Student: The target is bacterial endoribonuclease L-PSP: MSRDQERVQRIHSGGPWETEVGYSRAIRVGDRVLVSGTTAARGDDEPIPADAGQQARMAIETIATALEQAGAQLADVVRVRLFVVDLPVNGEAVLAAHGDTLGAVRPVISTLGVAALVDPRLKVEIEVEAIAGSGDVYEG

The starting antibody Fv, numbered sequentially along each chain, is: VH: EVQLQESGPSLVKPSQTLSLTCSVTGDSITARYWNWIRKFPGNKLEYMGYILLEEKIYYNPSLKSRISITRDTSKNQYYLQLNSVTTEDTATYYCARQSSRYGFGYWGQGTTLTVSS VL: DVLMTQTPLSLPVSLGDQASISCRSSQSLVDSDGYSDLEWYLQKPGQSPKLLIYKISNRFSGVPDRFSGSGSGTDFTLKISRVEAEDLGVYYCFQYNPYSYTFGAGTKLELK

Here is the predicted structure of the unmutated complex.
Amino acid sequence: MSRDQERVQRIHSGGPWETEVGYSRAIRVGDRVLVSGTTAARGDDEPIPADAGQQARMAIETIATALEQAGAQLADVVRVRLFVVDLPVNGEAVLAAHGDTLGAVRPVISTLGVAALVDPRLKVEIEVEAIAGSGDVYEG
Amino acid sequence: EVQLQESGPSLVKPSQTLSLTCSVTGDSITARYWNWIRKFPGNKLEYMGYILLEEKIYYNPSLKSRISITRDTSKNQYYLQLNSVTTEDTATYYCARQSSRYGFGYWGQGTTLTVSS
Amino acid sequence: DVLMTQTPLSLPVSLGDQASISCRSSQSLVDSDGYSDLEWYLQKPGQSPKLLIYKISNRFSGVPDRFSGSGSGTDFTLKISRVEAEDLGVYYCFQYNPYSYTFGAGTKLELK
């Protein structure tokens, strides 16, 4: 098979940590798309809501944008990892947000309690993996 | 298989609000781009907008002051409202699903809506 | 916004003719990270539009190989090598990107 089909596409969101730490918002290799852990943080002056469910929805919106830039959609997501601060308190709201957006896609999922995220206001971080076009399986 | 079907009134008076429903079967309306497109008399098509998530909606700038697209995931439906209609809004209205590899592979049958006194 | 200029607006043909339809965009449809996708649709009388070509030159499933798309930059062409009766109708080019979604005005392919 031709090696030309293994091109790597890197998606950037312009965040200061991308340069300082050395990471991408998303990477596409062939049809495989990996999106970095994503939170409700959107910029230095942007508010972060206190509600964990709303934070999860904001993270998924950012993930949807990154997927679109990589030529994929939420419907192409095959794996989700949810990292939740204080899981007994926040987990139900985070799972509801996942269910309302990605639930019908039925990705494989892990839900994990974590001690902290990089900003103490953050209650959830979400990473996803997609296979571009997997949501279109029966379209010919 | 995925099917889309438009429904709503066929006649609306000028200055009123046009309201249409797209019912989707064979797919969930979460996680995909759900679109409205219309065809005028004379065969011109106009892209109207999409909804992906409540906070990720696109409206054609020419319609932005008048258009609203919403959804009800429990009914697997999404909706078009167009305010302050005139006879120039007379058209056949289509709902359509966008895919990640190509545009609109699935369309409804279309519903013709006339704006007339 | 990206404007799509489609020519001709009416194309009378005889069955078996080659047909050629042009679409020109007001801006290049290729950018640094992604492409504005360029597509062709056919709407036959009494039917909904259906996709023929996506990403400039790829035929959608079930589309006969007498249809071909080509072009780059701002100039794009749909060709039908031998027109059949089932090909009659209105053809539209369409582009989309994160900022703009635009149809051409349509080309009516009709018998002389």
């Amino acid at each position: 098979m031709s090696r030309d089909q293994e091109r790597v596409q890197r998606i950037h969101s312009g965040g200061p940590w991308e340069t300082e730490v050395g990471y991408s918002r998303a990477i596409r290799v062939g049809d495989r798309v990996l999106v970095s852990g994503t939170t409700a943080a959107r910029g230095d002056d942007e508010p972060i809501p206190a509600d964990a469910g709303q934070q999860a929805r904001m993270a998924i919106e950012t993930i949807a944008t990154a997927l679109e830039q990589a030529g994929a959609q939420l419907a192409d997501v095959v794996r989700v990892r949810l990292f939740v601060v204080d899981l007994p308190v926040n987990g139900e709201a985070v799972l509801a947000a996942h269910g309302d957006t990605l639930g019908a896609v039925r990705p494989v999922i892990s839900t994990l309690g974590v001690a902290a995220l990089v900003d103490p206001r953050l209650k959830v971080e979400i990473e996803v993996e997609a296979i571009a076009g997997s949501g279109d399986v029966y379209e010919g | 298989e995925v099917q889309l079907q438009e429904s709503g009134p066929s006649l609306v008076k000028p200055s009123q609000t046009l309201s249409l429903t797209c019912s989707v079967t064979g797919d969930s309306i979460t996680a995909r781009y759900w679109n409205w497109i219309r065809k005028f008399p004379g065969n011109k098509l106009e892209y109207m907008g999409y909804i992906l998530l409540e906070e990720k909606i696109y409206y054609n700038p020419s319609l932005k002051s008048r258009i609203s697209i919403t959804r009800d995931t429990s009914k697997n439906q999404y909706y078009l409202q167009l305010n302050s209609v005139t006879t120039e809004d007379t058209a056949t209205y289509y709902c359509a699903r966008q895919s990640s590899r190509y545009g609109f592979g699935y369309w409804g049958q279309g519903t013709t809506l006339t704006v007339s006194s | 916004d990206v404007l799509m200029t489609q020519t001709p607006l009416s194309l009378p043909v005889s069955l078996g003719d080659q047909a050629s339809i042009s679409c020109r965009s007001s801006q290049s449809l290729v950018d640094s990270d992604g492409y504005s996708d360029l597509e062709w649709y056919l709407q036959k009388p009494g039917q909904s539009p259906k996709l023929l070509i996506y990403k400039i030159s790829n035929r959608f499933s079930g589309v006969p190989d007498r249809f071909s798309g080509s072009g780059s930059g701002t100039d794009f062409t749909l060709k039908i090598s031998r027109v059949e009766a089932e090909d009659l109708g209105v053809y539209y080019c369409f582009q989309y990107n994160p900022y703009s979604y635009t149809f051409g005005a349509g080309t009516k392919l009709e018998l002389k």

Tutor: Nothing here has been made or tested; all structures and binding effects are predictions.

Student: What's the verdict on serine in place of heavy-chain Lys56, with lysine in place of light-chain Phe60? Lys56 lies against target Glu61 and hydrogen-bonds to Thr65; Phe60 makes no lasting contact.

Tutor: Unfavourable, with far weaker predicted binding. No reliable pose emerges. Serine may be too short to keep those contacts, though either replacement could be responsible. The starting design remains the reference.

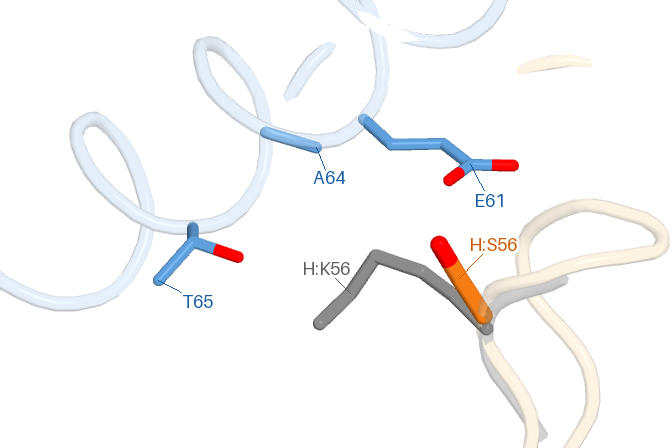
Serine (orange) in place of heavy-chain Lys56 (gray), with target Glu61, Ala64 and Thr65 (blue). These views use one predicted model apiece and draw its polar contacts as dashes; a bond that most other predictions lack is treated as absent in the text.

Student: Is binding preserved with asparagine in place of heavy-chain Ser28 and tyrosine in place of heavy-chain Ser99? Ser28 grazes target Ala104; Ser99's backbone hydrogen-bonds to target Gln73.

Tutor: Yes, essentially preserved in the prediction, so the reference stays. Asn28 rests against target Ala104, and Tyr99 against target Asp136 and Val137. The pose shifts and salt bridges to target Asp136 and Glu139 disappear, perhaps cancelling the added packing.

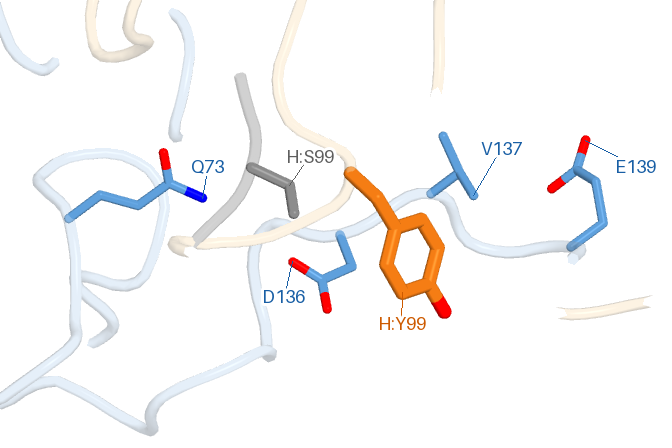
Tyrosine in place of heavy-chain Ser99, with target Gln73, Asp136 and Val137.

Student: Is the mutant with lysines in place of heavy-chain Arg32 and Tyr106 predicted to bind more strongly? Arg32 touches target Ala75, hydrogen-bonds to Gly135's backbone and salt-bridges Asp136; Tyr106 skims target Glu139.

Tutor: No, it appears comparable, and neither replacement is kept. Lys32 loses the salt bridge but retains the other contacts. Lys106 hydrogen-bonds to target Glu139's backbone, which may compensate.

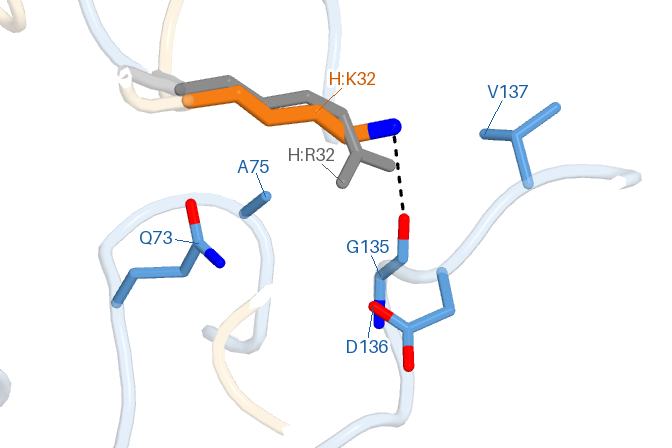
Lysine in place of heavy-chain Arg32, with target Ala75, Gly135 and Asp136.

Student: Does isoleucine in place of heavy-chain Leu53, with arginine in place of light-chain Tyr101, leave binding intact? Leu53 nestles against target Glu61, Leu74 and Thr101; the light-chain tyrosine brushes target Glu68.

Tutor: Yes, and predicted binding improves, making this the reference. Ile53 loses target Leu74 and the new arginine finds no stable partner, so their own contacts don't explain the gain. A new salt bridge from heavy-chain Glu54 to target Arg57 may contribute.

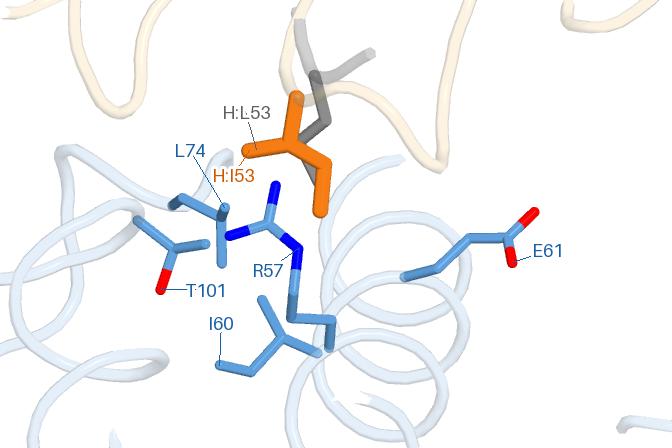
Isoleucine in place of heavy-chain Leu53, with target Glu61, Leu74 and Thr101.

Student: Should I prioritize isoleucine in place of heavy-chain Thr30 with phenylalanine in place of heavy-chain Leu52? Thr30 lightly touches target Asp100, Thr101 and Ala104; Leu52 sits against target Leu74.

Tutor: No, deprioritize it; predicted binding falls sharply. The mutant has no dependable pose, so crowding by the larger side chains is only a guess.

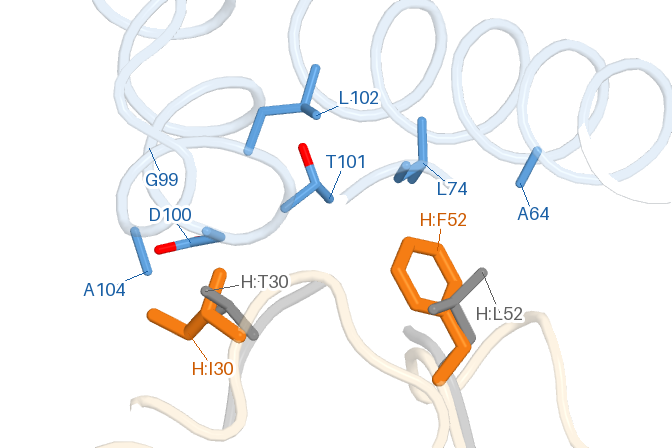
Isoleucine and phenylalanine in place of heavy-chain Thr30 and Leu52, with target Leu74, Thr101 and Ala104.

Student: Does the mutant with valine in place of light-chain Gly34 lose affinity? That CDR-L1 glycine just reaches target Gln69.

Tutor: No, it gains predicted affinity and becomes the reference. Val34 packs against Gln69, probably supplying surface that glycine lacks. The backbone of neighbouring light-chain Asp33 also gains a hydrogen bond to target Gln9.

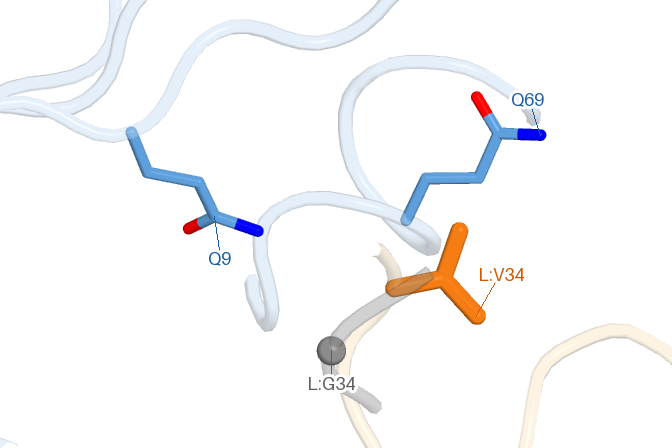
Valine in place of light-chain Gly34, with target Gln9 and Gln69.

Student: What's the verdict on isoleucine in place of heavy-chain Glu54 and asparagine in place of heavy-chain Tyr102? Glu54 salt-bridges target Arg57; Tyr102 touches and hydrogen-bonds to target Glu139.

Tutor: Unfavourable, with much weaker computed binding, so both are dropped. Ile54 has no consistent contact, and Asn102 only grazes target Asp136. Losing both polar links plausibly explains the fall.

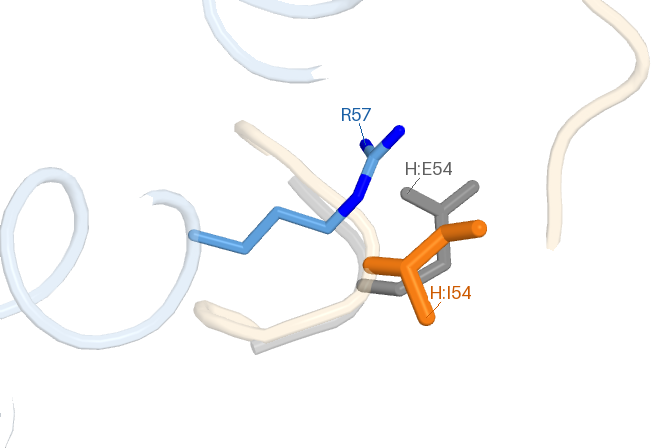
Isoleucine in place of heavy-chain Glu54, with target Arg57.

Student: Is binding preserved with leucine back in place of heavy-chain Ile53 and asparagine in place of heavy-chain Lys56? Ile53 now touches only target Thr101. Lys56 lies along target Glu61, Ala64 and Thr65, hydrogen-bonding to Thr65 and salt-bridging Glu68.

Tutor: Preserved and improved in the prediction; this becomes the reference. Leu53 regains target Glu61 and Leu74. Asn56 gives up the salt bridge but hydrogen-bonds to both target Thr65 and Glu61's backbone. Its compact amide may suit this helix, though the two replacements' effects can't be separated.

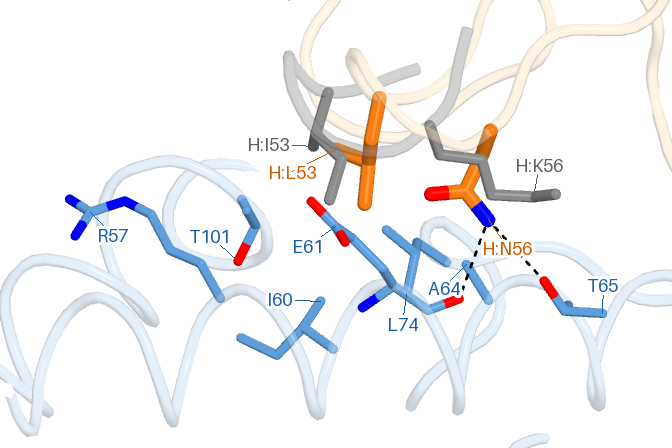
Leucine and asparagine in place of heavy-chain Ile53 and Lys56, with target Glu61, Thr65 and Leu74.

Student: Is the mutant with lysines in place of heavy-chain Tyr33 and Asn56 predicted to bind more strongly? Tyr33 packs against target Glu68 and Gln73, hydrogen-bonding to Gln73 and Ala72's backbone; Asn56 holds target Glu61 and Thr65.

Tutor: No, it appears to bind more weakly, and the reference stands. Lys33 salt-bridges target Glu68, but the bonds to the target backbone at Ala72 and Glu61 vanish. The charge pair seemingly cannot repay those losses.

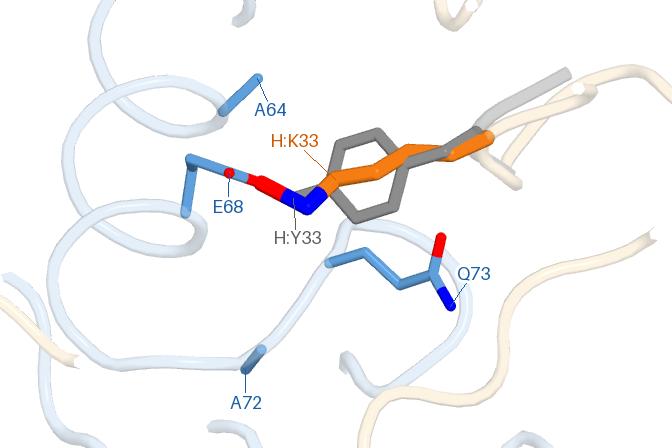
Lysine in place of heavy-chain Tyr33, with target Glu68, Ala72 and Gln73.

Student: Does aspartate in place of heavy-chain Ser100, with serine in place of light-chain Tyr35, leave binding intact? Ser100 hydrogen-bonds to target Gln73 and Asp76. Tyr35 covers target Arg28, Ala70 and Gly71, and shares a backbone hydrogen bond with Gln69.

Tutor: No, it severely impairs modelled binding, and neither is kept. No trustworthy pose results. Aspartate might repel target Asp76, while serine would forfeit the ring's packing.

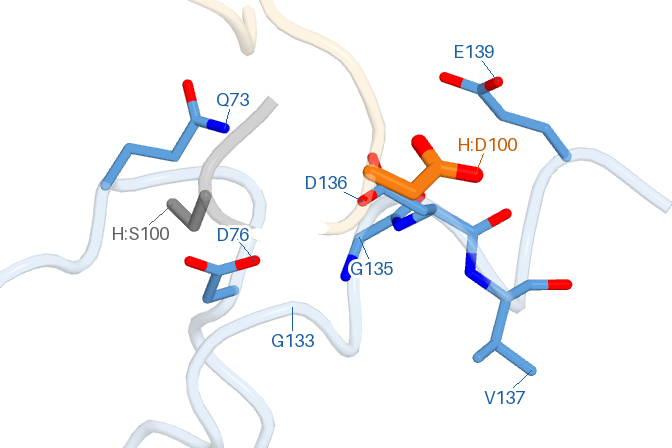
Aspartate in place of heavy-chain Ser100, overlaid on the reference pose, with target Gln73, Asp76 and Asp136.

Student: Should I prioritize valine in place of heavy-chain Ala31 with leucine in place of light-chain Tyr99? Ala31 meets target Leu74 and Ala75, pairing backbones with the latter; Tyr99 hydrogen-bonds to target Gln69.

Tutor: No, deprioritize it; expected binding drops steeply. Val31 keeps those contacts and adds target Val105, but Leu99, lacking a hydroxyl, loses Gln69. Heavy-chain Arg32 also loses a salt bridge to target Glu139. The missing bonds or valine's bulk could be responsible.

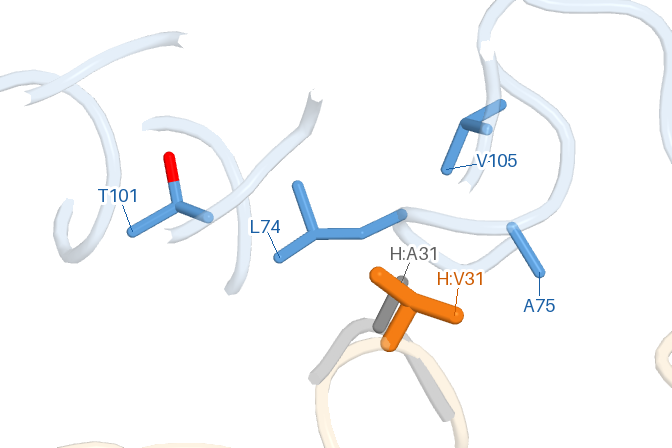
Valine in place of heavy-chain Ala31, with target Leu74, Ala75 and Val105.

Student: Does the mutant with phenylalanine in place of heavy-chain Arg32 and threonine in place of heavy-chain Ser99 lose affinity? Arg32 touches target Gln73 and Ala75, bonds to Gly135's backbone and salt-bridges Asp136 and Glu139. Ser99 hydrogen-bonds to target Asp136.

Tutor: Yes, predicted affinity falls, leaving the reference unchanged. Thr99 keeps its bond, while Phe32 offers packing alone. An uncharged ring probably suits this acidic stretch poorly, although threonine may contribute too.

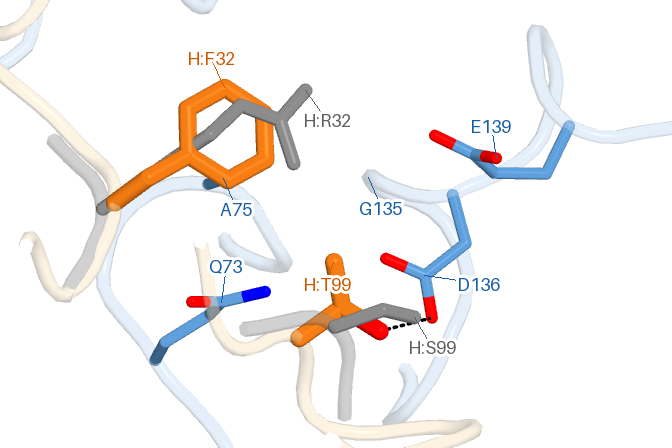
Phenylalanine and threonine in place of heavy-chain Arg32 and Ser99, with target Gly135, Asp136 and Glu139.

Student: What's the verdict on glycine in place of light-chain Tyr35, which covers target Arg28, Ala70 and Gly71 and bonds to Gln69's backbone?

Tutor: Unfavourable, with weaker predicted binding, so tyrosine stays. Gly35 merely brushes target Glu68, Gln69 and Gly71. As this is a lone replacement, it suggests the ring matters, both for packing and perhaps for steadying the backbone bond.

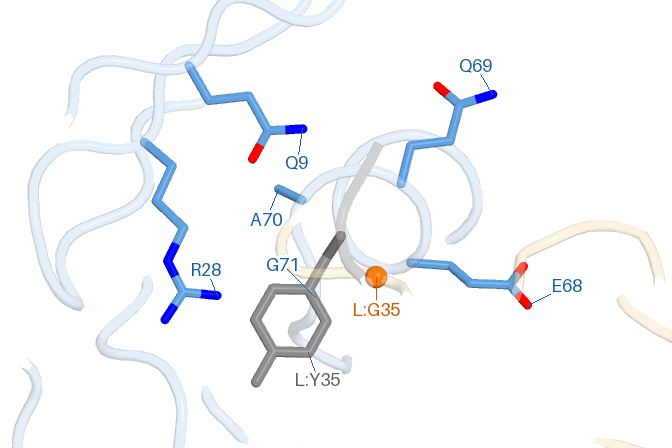
Glycine in place of light-chain Tyr35, with target Arg28, Gln69, Ala70 and Gly71.

Student: Is binding preserved with tyrosine in place of heavy-chain Ser28 and leucine in place of heavy-chain Thr30? Both old residues skim target Ala104, and Thr30 also grazes target Asp100 and Thr101.

Tutor: No, predicted binding is reduced. Tyr28 settles against target Ala104 and Leu30 against target Thr101, but heavy-chain Arg32 loses target Gln73 and Glu139. The added bulk may displace CDR-H1.

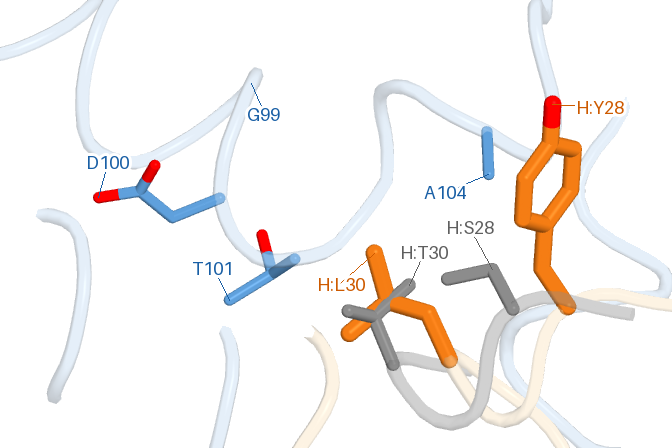
Tyrosine and leucine in place of heavy-chain Ser28 and Thr30, with target Thr101 and Ala104.

Student: Which design comes out best overall?

Tutor: The current reference, predicted to bind far better than the start. It carries asparagine in place of heavy-chain Lys56, valine in place of light-chain Gly34 and arginine in place of light-chain Tyr101. That arginine now salt-bridges target Glu68.

Its sequence is: VH: EVQLQESGPSLVKPSQTLSLTCSVTGDSITARYWNWIRKFPGNKLEYMGYILLEENIYYNPSLKSRISITRDTSKNQYYLQLNSVTTEDTATYYCARQSSRYGFGYWGQGTTLTVSS VL: DVLMTQTPLSLPVSLGDQASISCRSSQSLVDSDVYSDLEWYLQKPGQSPKLLIYKISNRFSGVPDRFSGSGSGTDFTLKISRVEAEDLGVYYCFQYNPYSRTFGAGTKLELK

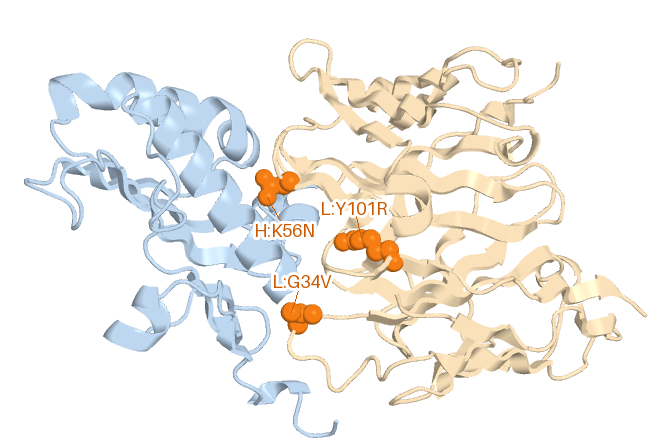
The final complex, target pale blue and binder pale orange, with side chains that differ from the start as orange spheres.

Student: So what does this target want from a binder?

Tutor: The predictions favor compact nonpolar residues around target Leu74: heavy-chain Ala31, Leu52 and Leu53. Along the target's helix and loop from Glu61 to Gln73, they favor hydrogen bonding from heavy-chain Asn56 and Tyr33 and light-chain Tyr99, with packing from light-chain Val34 and aromatic Tyr35. Only those last two are supported by single replacements. The target's acidic Asp76, Asp136 and Glu139 suit hydrogen-bond donors and positive charges, such as heavy-chain Ser100, Arg32 and Arg97.

Less certainly, the paired replacements argue against extra bulk at heavy-chain positions 30, 31 and 52, negative charge beside target Asp76, and trading established polar bonds for nonpolar surface.